A tryptophan sits at the end of a helix on the target, a calcineurin-like phosphoesterase domain-containing protein from Alphaproteobacteria. Leucine and isoleucine lie on the strands beside its broad ring, and the neighboring helices mix greasy side chains with charged ones.

Target sequence: MTLPPVTLISAPRATAQPIDLGGESFLADPSGALIWPRRDTVLVADLHFEKGSAFARKGQLLPPYDSLETLIRLEDLVATWGPRRILCLGDSFHDRDGPARLDPLDRQRLARLVAAHDWIWITGNHDHGAAASLGGTVMDELLEAGVALRHEAAAAAADERLEISGHFHPKAILRVRGRRLSRRCFAGGRAPCGRDRLVLPAFGAYAGGLNALDPAVTRLFAGGFDVWATGDRAVHRLPSSRLDPDQSHVGGHRPSSGRAVQGAAVPGITSDADEA

Starting binder, a 93-residue minibinder: MEKTPPEEIEEYLERVEAGRKERLLKVIPMMSVAIIEDIEFILKMLKKVKKNLKEGNKEALEEAKIQLPFIKRELKLLKRYIEKLEKRIEKLK

Predicted starting complex, target first:
Amino acid sequence: MTLPPVTLISAPRATAQPIDLGGESFLADPSGALIWPRRDTVLVADLHFEKGSAFARKGQLLPPYDSLETLIRLEDLVATWGPRRILCLGDSFHDRDGPARLDPLDRQRLARLVAAHDWIWITGNHDHGAAASLGGTVMDELLEAGVALRHEAAAAAADERLEISGHFHPKAILRVRGRRLSRRCFAGGRAPCGRDRLVLPAFGAYAGGLNALDPAVTRLFAGGFDVWATGDRAVHRLPSSRLDPDQSHVGGHRPSSGRAVQGAAVPGITSDADEA
Amino acid sequence: MEKTPPEEIEEYLERVEAGRKERLLKVIPMMSVAIIEDIEFILKMLKKVKKNLKEGNKEALEEAKIQLPFIKRELKLLKRYIEKLEKRIEKLK
Repeated sequence: MTLPPVTLISAPRATAQPIDLGGESFLADPSGALIWPRRDTVLVADLHFEKGSAFARKGQLLPPYDSLETLIRLEDLVATWGPRRILCLGDSFHDRDGPARLDPLDRQRLARLVAAHDWIWITGNHDHGAAASLGGTVMDELLEAGVALRHEAAAAAADERLEISGHFHPKAILRVRGRRLSRRCFAGGRAPCGRDRLVLPAFGAYAGGLNALDPAVTRLFAGGFDVWATGDRAVHRLPSSRLDPDQSHVGGHRPSSGRAVQGAAVPGITSDADEA
Repeated sequence: MEKTPPEEIEEYLERVEAGRKERLLKVIPMMSVAIIEDIEFILKMLKKVKKNLKEGNKEALEEAKIQLPFIKRELKLLKRYIEKLEKRIEKLK
């Protein structure tokens, strides 16, 4: 697993890359965050706080630093960009009890960060609005000026020009001088329905990922699309035709799904959306 | 008069860059507060270990054996946080 880039506080002009989709302009940060200047907003997807503690309860072990490392990355992001508003695009916690299982000091640091911003938690597949205990606002989705903000890609609203989502954790596989590189990436382009679509990489320190050419990602687009691959100090835009479809392994840690794994699809229990 | 998207991005980047030192100067004191709070928490845990070691019965020693690895973990995390503070101070130059 590759550690996050060291340059999160570096000069934004030299490191961030423009993304123009749906008539809106964004900046892709090497951390995997998306910057929305017109709305003074930073977007992050798939934080996965305390993922290690959830797996440790099941007898699996992950490195003990995952929550603090992700929080340090958030602090660096905020110090770099100074946004008024932060949107988290879901799966910030593994389950409903995740906020209570945070290390008490990390919970306090996160609560301070939340209190200092206009903070929105978009609900994911598993957290069921549990983040509300930390402050901020919880929403199932946000529709703003023709831009839809969701955890997972969905059917378009009538006047939707652009969808921004997470969930799939796309990674770009590249061959450089015969060597295979795997990089977290944004994936963006035209959806089959005609609107534009942008999928963010996972922001959390230990999140796994899918090859951006995996059918789960490619079916979100009407054909070819672009990726913005994160490097240590830069972001590189590439057409999907330049990517390696090699599916032997994308990198990052993700347990094989041969046994009962928390978060597997369970009939009838996916959210509390019917009450809202 | 509306600005073009490249002009809007340039103005945004200028504002972000102009405010960078001020934001770092706000973050740095907050990190020092967090470090002090972490130390106070670890001290409370060490005092519990000290009490258990002084009592010395089987149950108290088993409790101390559980507490010590947790304290070691918290010290490791604190060290990493201090290292990040050092880097942020260096960036002010």

The tryptophan is the target's W81. The binder began with its first helix running past this residue and on to the target's L105, R109 and R112, while its second helix lay against Y65, I72 and several acidic residues. Each trial made one or two swaps in the best binder so far, called the parent. All structures and outcomes here were computed, with modelled interfaces compared against each other and nothing measured.

The first trial combined I9L and E17Y, and it ranked far worse. In the parent's first helix, I9 rested on the target's S25, L27 and P37, and E17 formed a salt bridge with the target's R13. The variant had no reliable pose, so its contacts could not be read. Leucine branches differently from isoleucine, and tyrosine replaces a charge with a bulky ring. Either might have spoiled the fit.

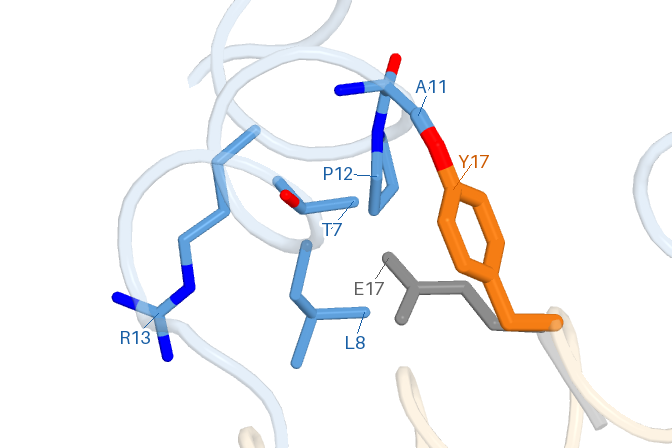
E17Y near the target's P12 and R13, with the old side chain in gray, the new one in orange and target residues in blue. These views use one predicted model apiece and draw its polar contacts as dashes; the text goes by what most predictions agree on, which may be fewer bonds.

With Y12F and K84D, predicted affinity fell steeply. The binder's Y12 had nestled among the target's L27, I35, P37 and W81, while K84, on the second helix, lay against the target's I72. Again the model could not place the binder with confidence. Phenylalanine removes only a hydroxyl, whereas aspartate shortens a side chain and reverses its charge beside an acidic stretch of the target. That makes K84D a plausible culprit, though it was not tested alone.

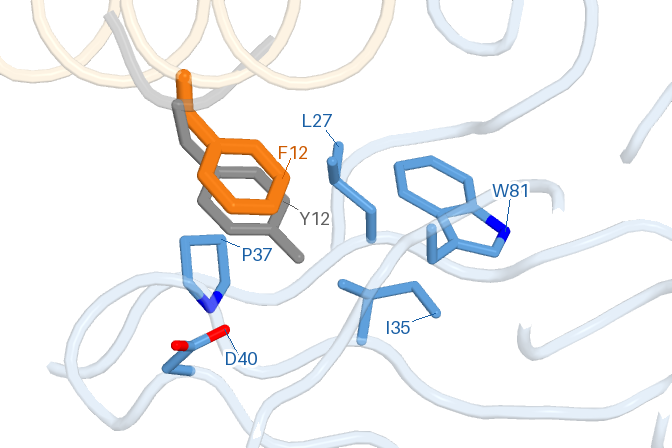
Y12F among the target's L27, I35, P37, D40 and W81.

E17K on its own ranked about level with the parent. The lysine gave up the salt bridge to the target's R13 and found no lasting partner, and a few contacts shifted elsewhere. Since even a charge reversal was tolerated, that bridge probably contributed little, and its loss alone is unlikely to explain the first trial.

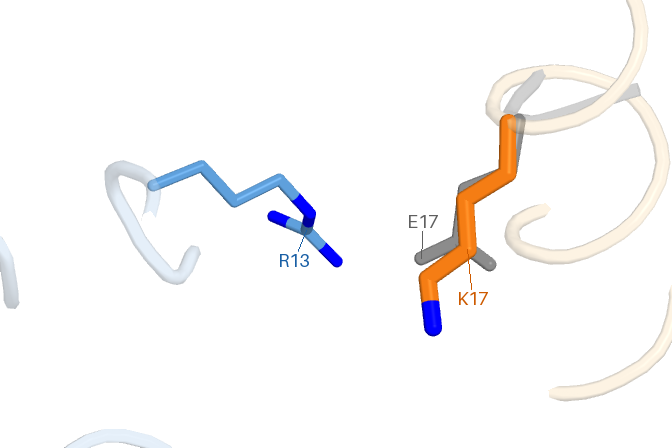
E17K beside the target's R13.

Pairing I9A with E37D was predicted to weaken binding severely. Both swaps shorten a side chain in the first helix. I9 had covered the target's S25, L27 and P37, and E37 had reached the target's Q108 with a hydrogen bond and R112 with a salt bridge. Lost packing or lost reach could have mattered, but no dependable pose emerged to tell them apart.

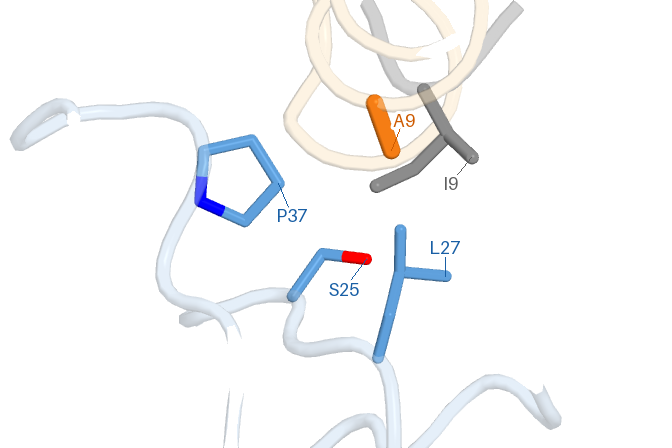
I9A facing the target's S25, L27 and P37.

R88L ranked worse. From the second helix, the arginine had formed salt bridges with the target's E75 and D76 and leaned on the target's own I9. Leucine merely grazed the target's L8, and hydrogen bonds from the binder's R73 and Y81 disappeared too. The acidic pair seems to suit a long, positive side chain, whose charge a leucine cannot supply.

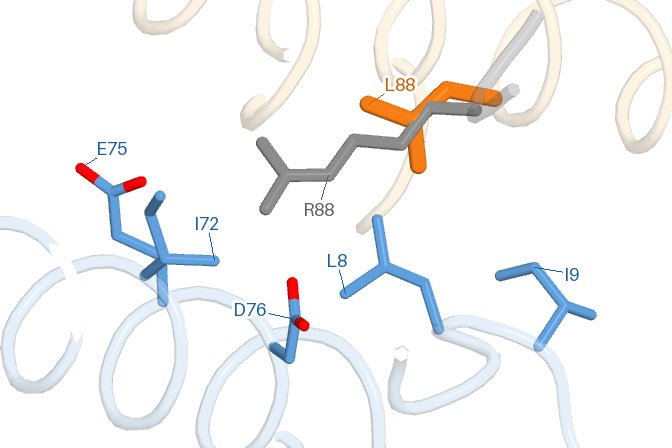
R88L near the target's L8, I9, I72, E75 and D76.

Next came E8I with E74L, and predicted affinity rose. The binder's E8 had no regular partner, but isoleucine there lay against the target's R38. On the second helix, E74 had sat close to the target's D103, like charge against like, and leucine removed that pairing while brushing Y65 and L68. The pose shifted, bringing the binder's V27 onto the target's A79. Added packing and relief from repulsion may both have helped, and both swaps passed into the new parent.

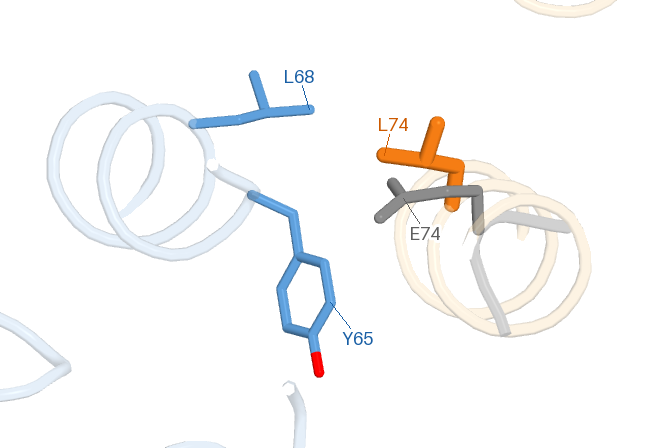
E74L near the target's Y65 and L68, with the old binder overlaid on the new pose.

L13E and R73Q together were predicted to weaken binding. The binder's L13 had touched the target's R13, L27 and W81, and glutamate kept only R13, without forming a salt bridge. The binder's R73 had lain on the target's Y65 and paired with E69, but glutamine held neither. A carboxylate is a poor partner for a greasy patch, although the lost salt bridge could also account for the drop.

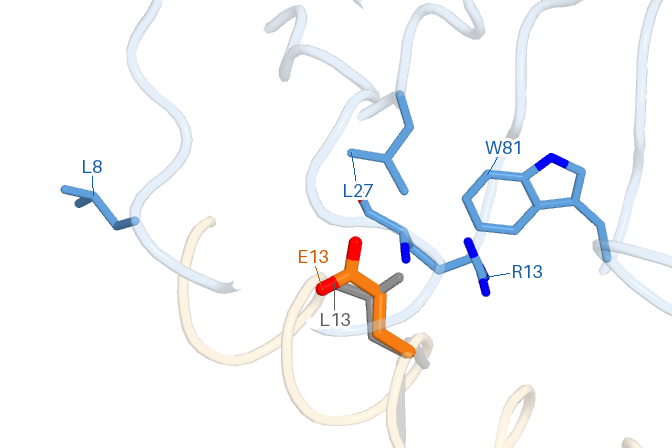
L13E beside the target's L8, R13, L27 and W81.

The lone swap L77P also ranked below the parent. Leucine had rested on the target's E69, and proline settled on Y65 and L68 instead. Farther away, the binder's E37, F41 and M45 lost their packing on the target's L105, P63 and L62, respectively. Proline cannot donate a backbone hydrogen bond, so it may have distorted the second helix and disturbed the first helix's seating.

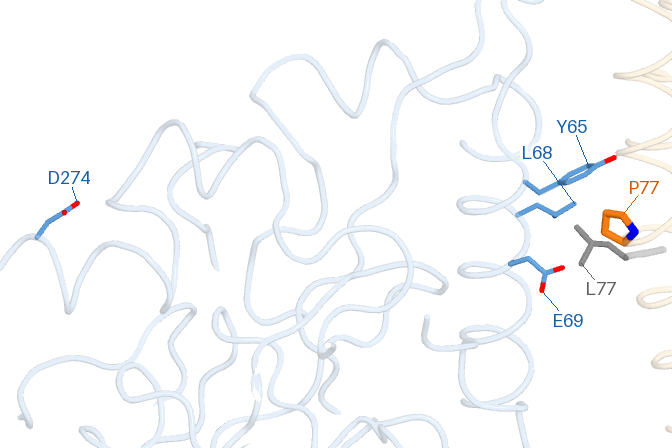
L77P near the target's Y65, L68 and E69.

R23N was predicted to strengthen binding. The arginine, in the first helix, had hydrogen-bonded to the backbone of the target's A79 and T80 and touched G82. Asparagine simply lay against A79 and G82. The pose shifted, and the binder's V27 gained the target's E75 and V78, while V33 met R112. The shorter side chain probably let the helix settle more snugly, which was apparently worth more than the hydrogen bonds. N23 was carried forward.

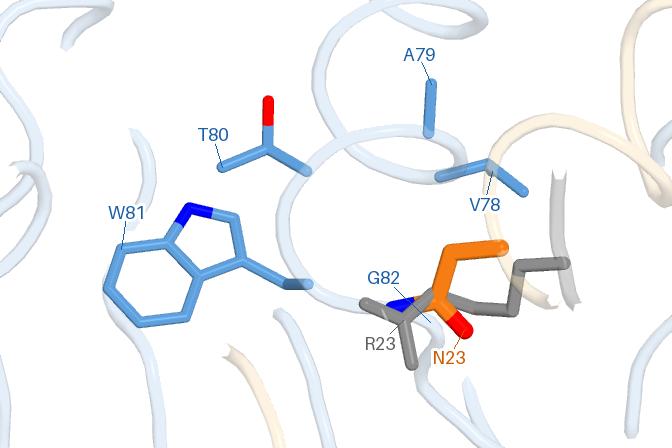
R23N by the target's V78, A79, T80, W81 and G82.

When F41Y and L77G were made together, the design ranked better. The ring at binder position 41 moved from the target's L61 and L105 to P104 and L105, and its new hydroxyl showed no hydrogen bond. Glycine traded the leucine's packing on the target's L68 for a faint touch on Y65 and L68, while the binder's K76 came to rest on Y65. Glycine usually destabilizes a helix, but here it may have made room without the kink a proline can impose. Neither swap can be credited separately, and the parent kept both.

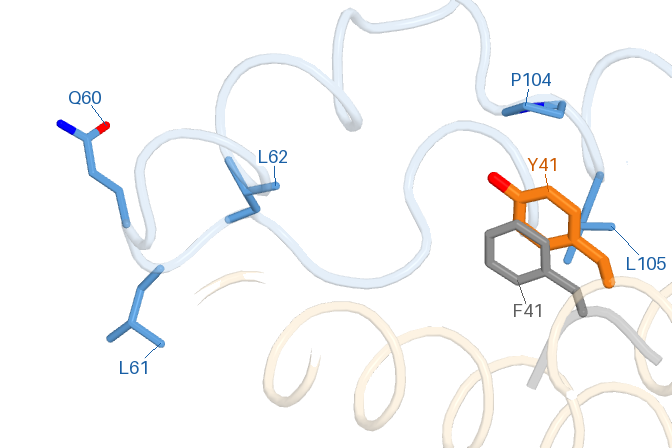
F41Y among the target's L61, L62, P104 and L105.

Predicted affinity fell with D38A and I66W. The binder's D38 had touched the target's L105 and formed a salt bridge with R109, and alanine retained only the L105 contact. Position 66 on the second helix had been out of steady contact, and tryptophan there only skimmed the target's K58, G59 and Q60. The missing salt bridge is the simplest explanation, though the bulky ring may have carried its own cost.

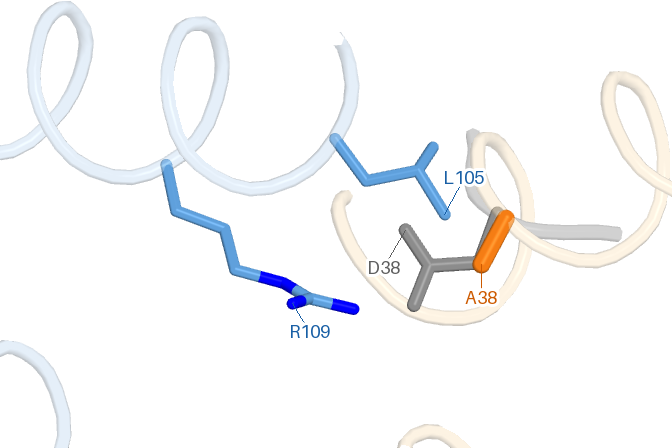
D38A facing the target's L105 and R109.

The combination of R80Y and Y81F ranked far below the parent. Tyrosine at binder position 80 lay on the target's I72 but could not replace the arginine's salt bridge to E69. Phenylalanine at 81 still touched the target's I72, E75 and R109, yet lost L68 and the hydrogen bond to E75. In the first helix, N23 and V27 shed contacts as well. This acidic face appears to need polar partners along with packing, though the two losses could not be weighed separately.

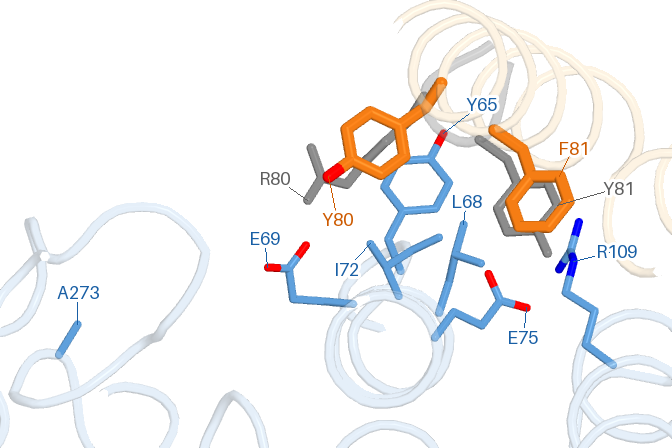
R80Y and Y81F near the target's L68, E69, I72, E75 and R109.

R73H with K84Q left predicted affinity essentially unchanged. The binder's R73 by then barely reached the target, whereas histidine lay against L62, P63 and Y65 and made hydrogen bonds involving the backbone. Glutamine at 84 stayed on the target's I72 and turned the salt bridge with D76 into a hydrogen bond. A gain may have offset a loss, or neither swap mattered much. The parent stayed as it was.

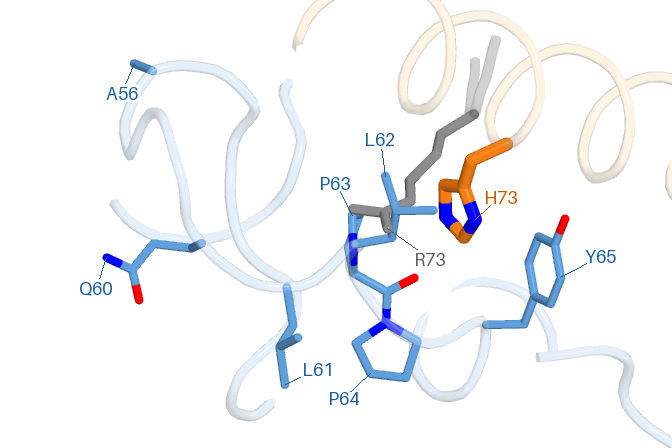
R73H along the target's loop, including L62, P63 and Y65.

K91R made no real difference to the ranking. Neither lysine nor arginine at this spot near the binder's C-terminus held a steady contact with the target, so exchanging one positive charge for another had little to act on.

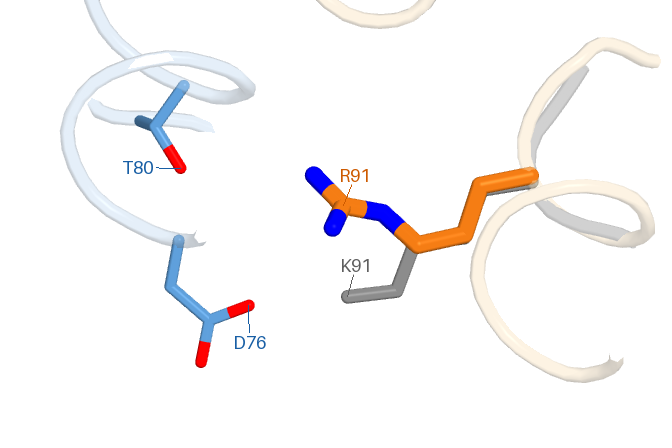
K91R with the target's D76 and T80.

Combining A34N with K91R gave much the same rank as the parent too. Asparagine kept the alanine's packing on the target's R109 and added a hydrogen bond to R112, while R91 just brushed the target's T80. The new bond brought no evident benefit, perhaps because these polar groups were already well served by water.

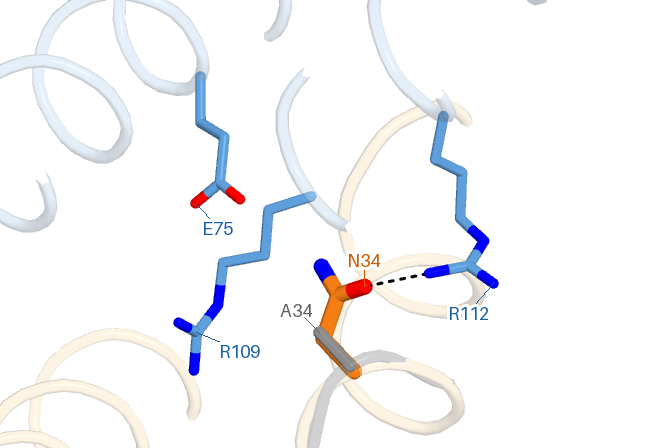
A34N near the target's E75, R109 and R112.

For I9V with R73H, predicted affinity held steady. Valine kept the target's L27 but lost S25 and P37, and the binder's neighboring I8 took over the P37 contact. Histidine again lay on the target's L62 and Y65, hydrogen-bonding to the latter. Valine shares isoleucine's branching next to the backbone, which might explain why it was tolerated when the designs containing leucine or alanine fared badly. Those had different companion swaps and an earlier parent, so the comparison is only suggestive.

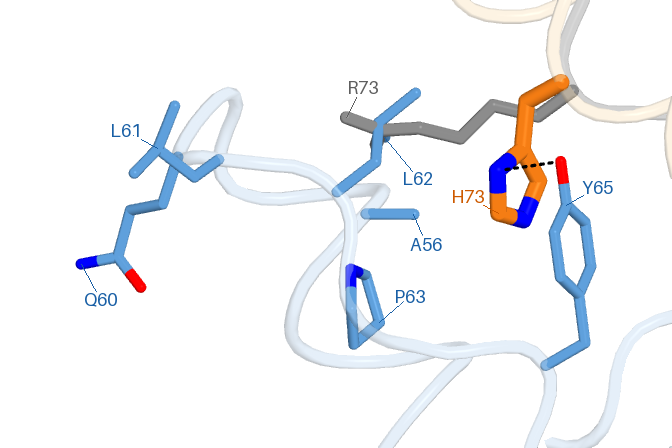
R73H near the target's L62, P63 and Y65.

V27N was predicted to weaken binding sharply. The binder's valine had fitted against the target's E75, V78 and A79, and asparagine, similar in size but polar, retained only A79. Contacts also vanished between the binder's N23 and G82, A34 and R109, and Y81 and L68. This small hydrophobic contact probably helped seat both helices, and an amide was a poor substitute.

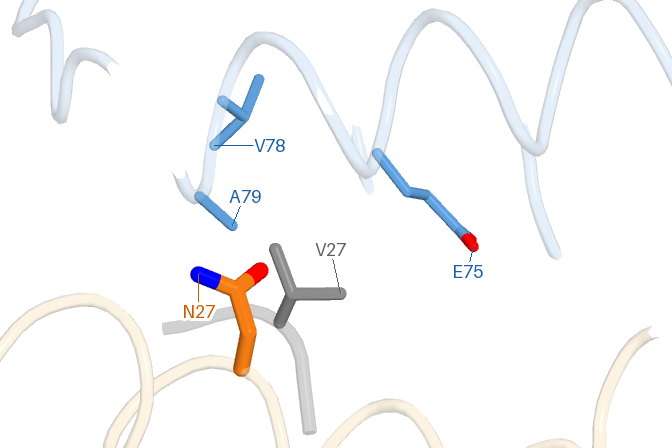
V27N against the target's E75, V78 and A79.

The best design overall carried E8I, R23N, F41Y, E74L and L77G. It ranked far better than the starting binder, and its interface was predicted with confidence.

Final binder sequence: MEKTPPEIIEEYLERVEAGRKENLLKVIPMMSVAIIEDIEYILKMLKKVKKNLKEGNKEALEEAKIQLPFIKRLLKGLKRYIEKLEKRIEKLK

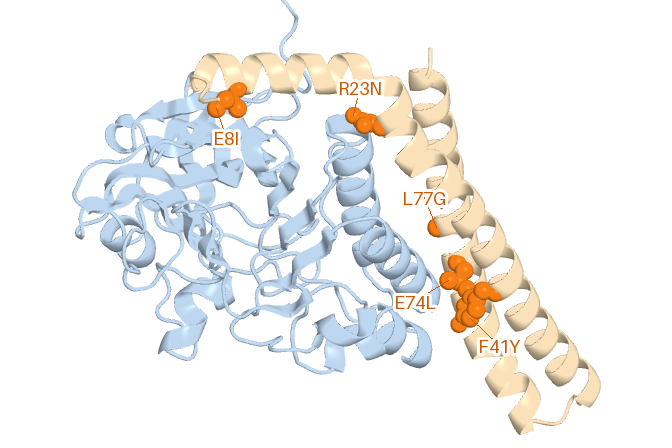
The final complex, with the target in pale blue, the binder in pale orange and side chains that differ from the start as orange spheres.

Against this target, the predictions favor a first helix with nonpolar side chains facing the patch around the target's W81, L27 and P37. In the best design these were I9, Y12, L13 and V16, with valine apparently acceptable at 9. Single swaps gave the clearest evidence for a compact residue such as asparagine at binder position 23 and a hydrophobic one such as valine at 27, against the target's V78 and A79. Farther along, the favored design placed acidic E37 and D38 opposite the target's R112 and R109, and an aromatic ring at 41 on P104 and L105.

On the second helix, the predictions favor partners for the target's acids, most clearly arginine at 88 for E75 and D76. Paired swaps also point to arginine at 80 for E69, tyrosine at 81 for E75, and leucine at 74 in place of an acid near the target's D103, with glycine accommodated at 77. They argue against proline at 77 and asparagine at 27 and, less firmly, against acids at 13 and 84. The changes tried at 17, 34 and 91, and histidine at 73, showed no predicted gain, even where they added hydrogen bonds.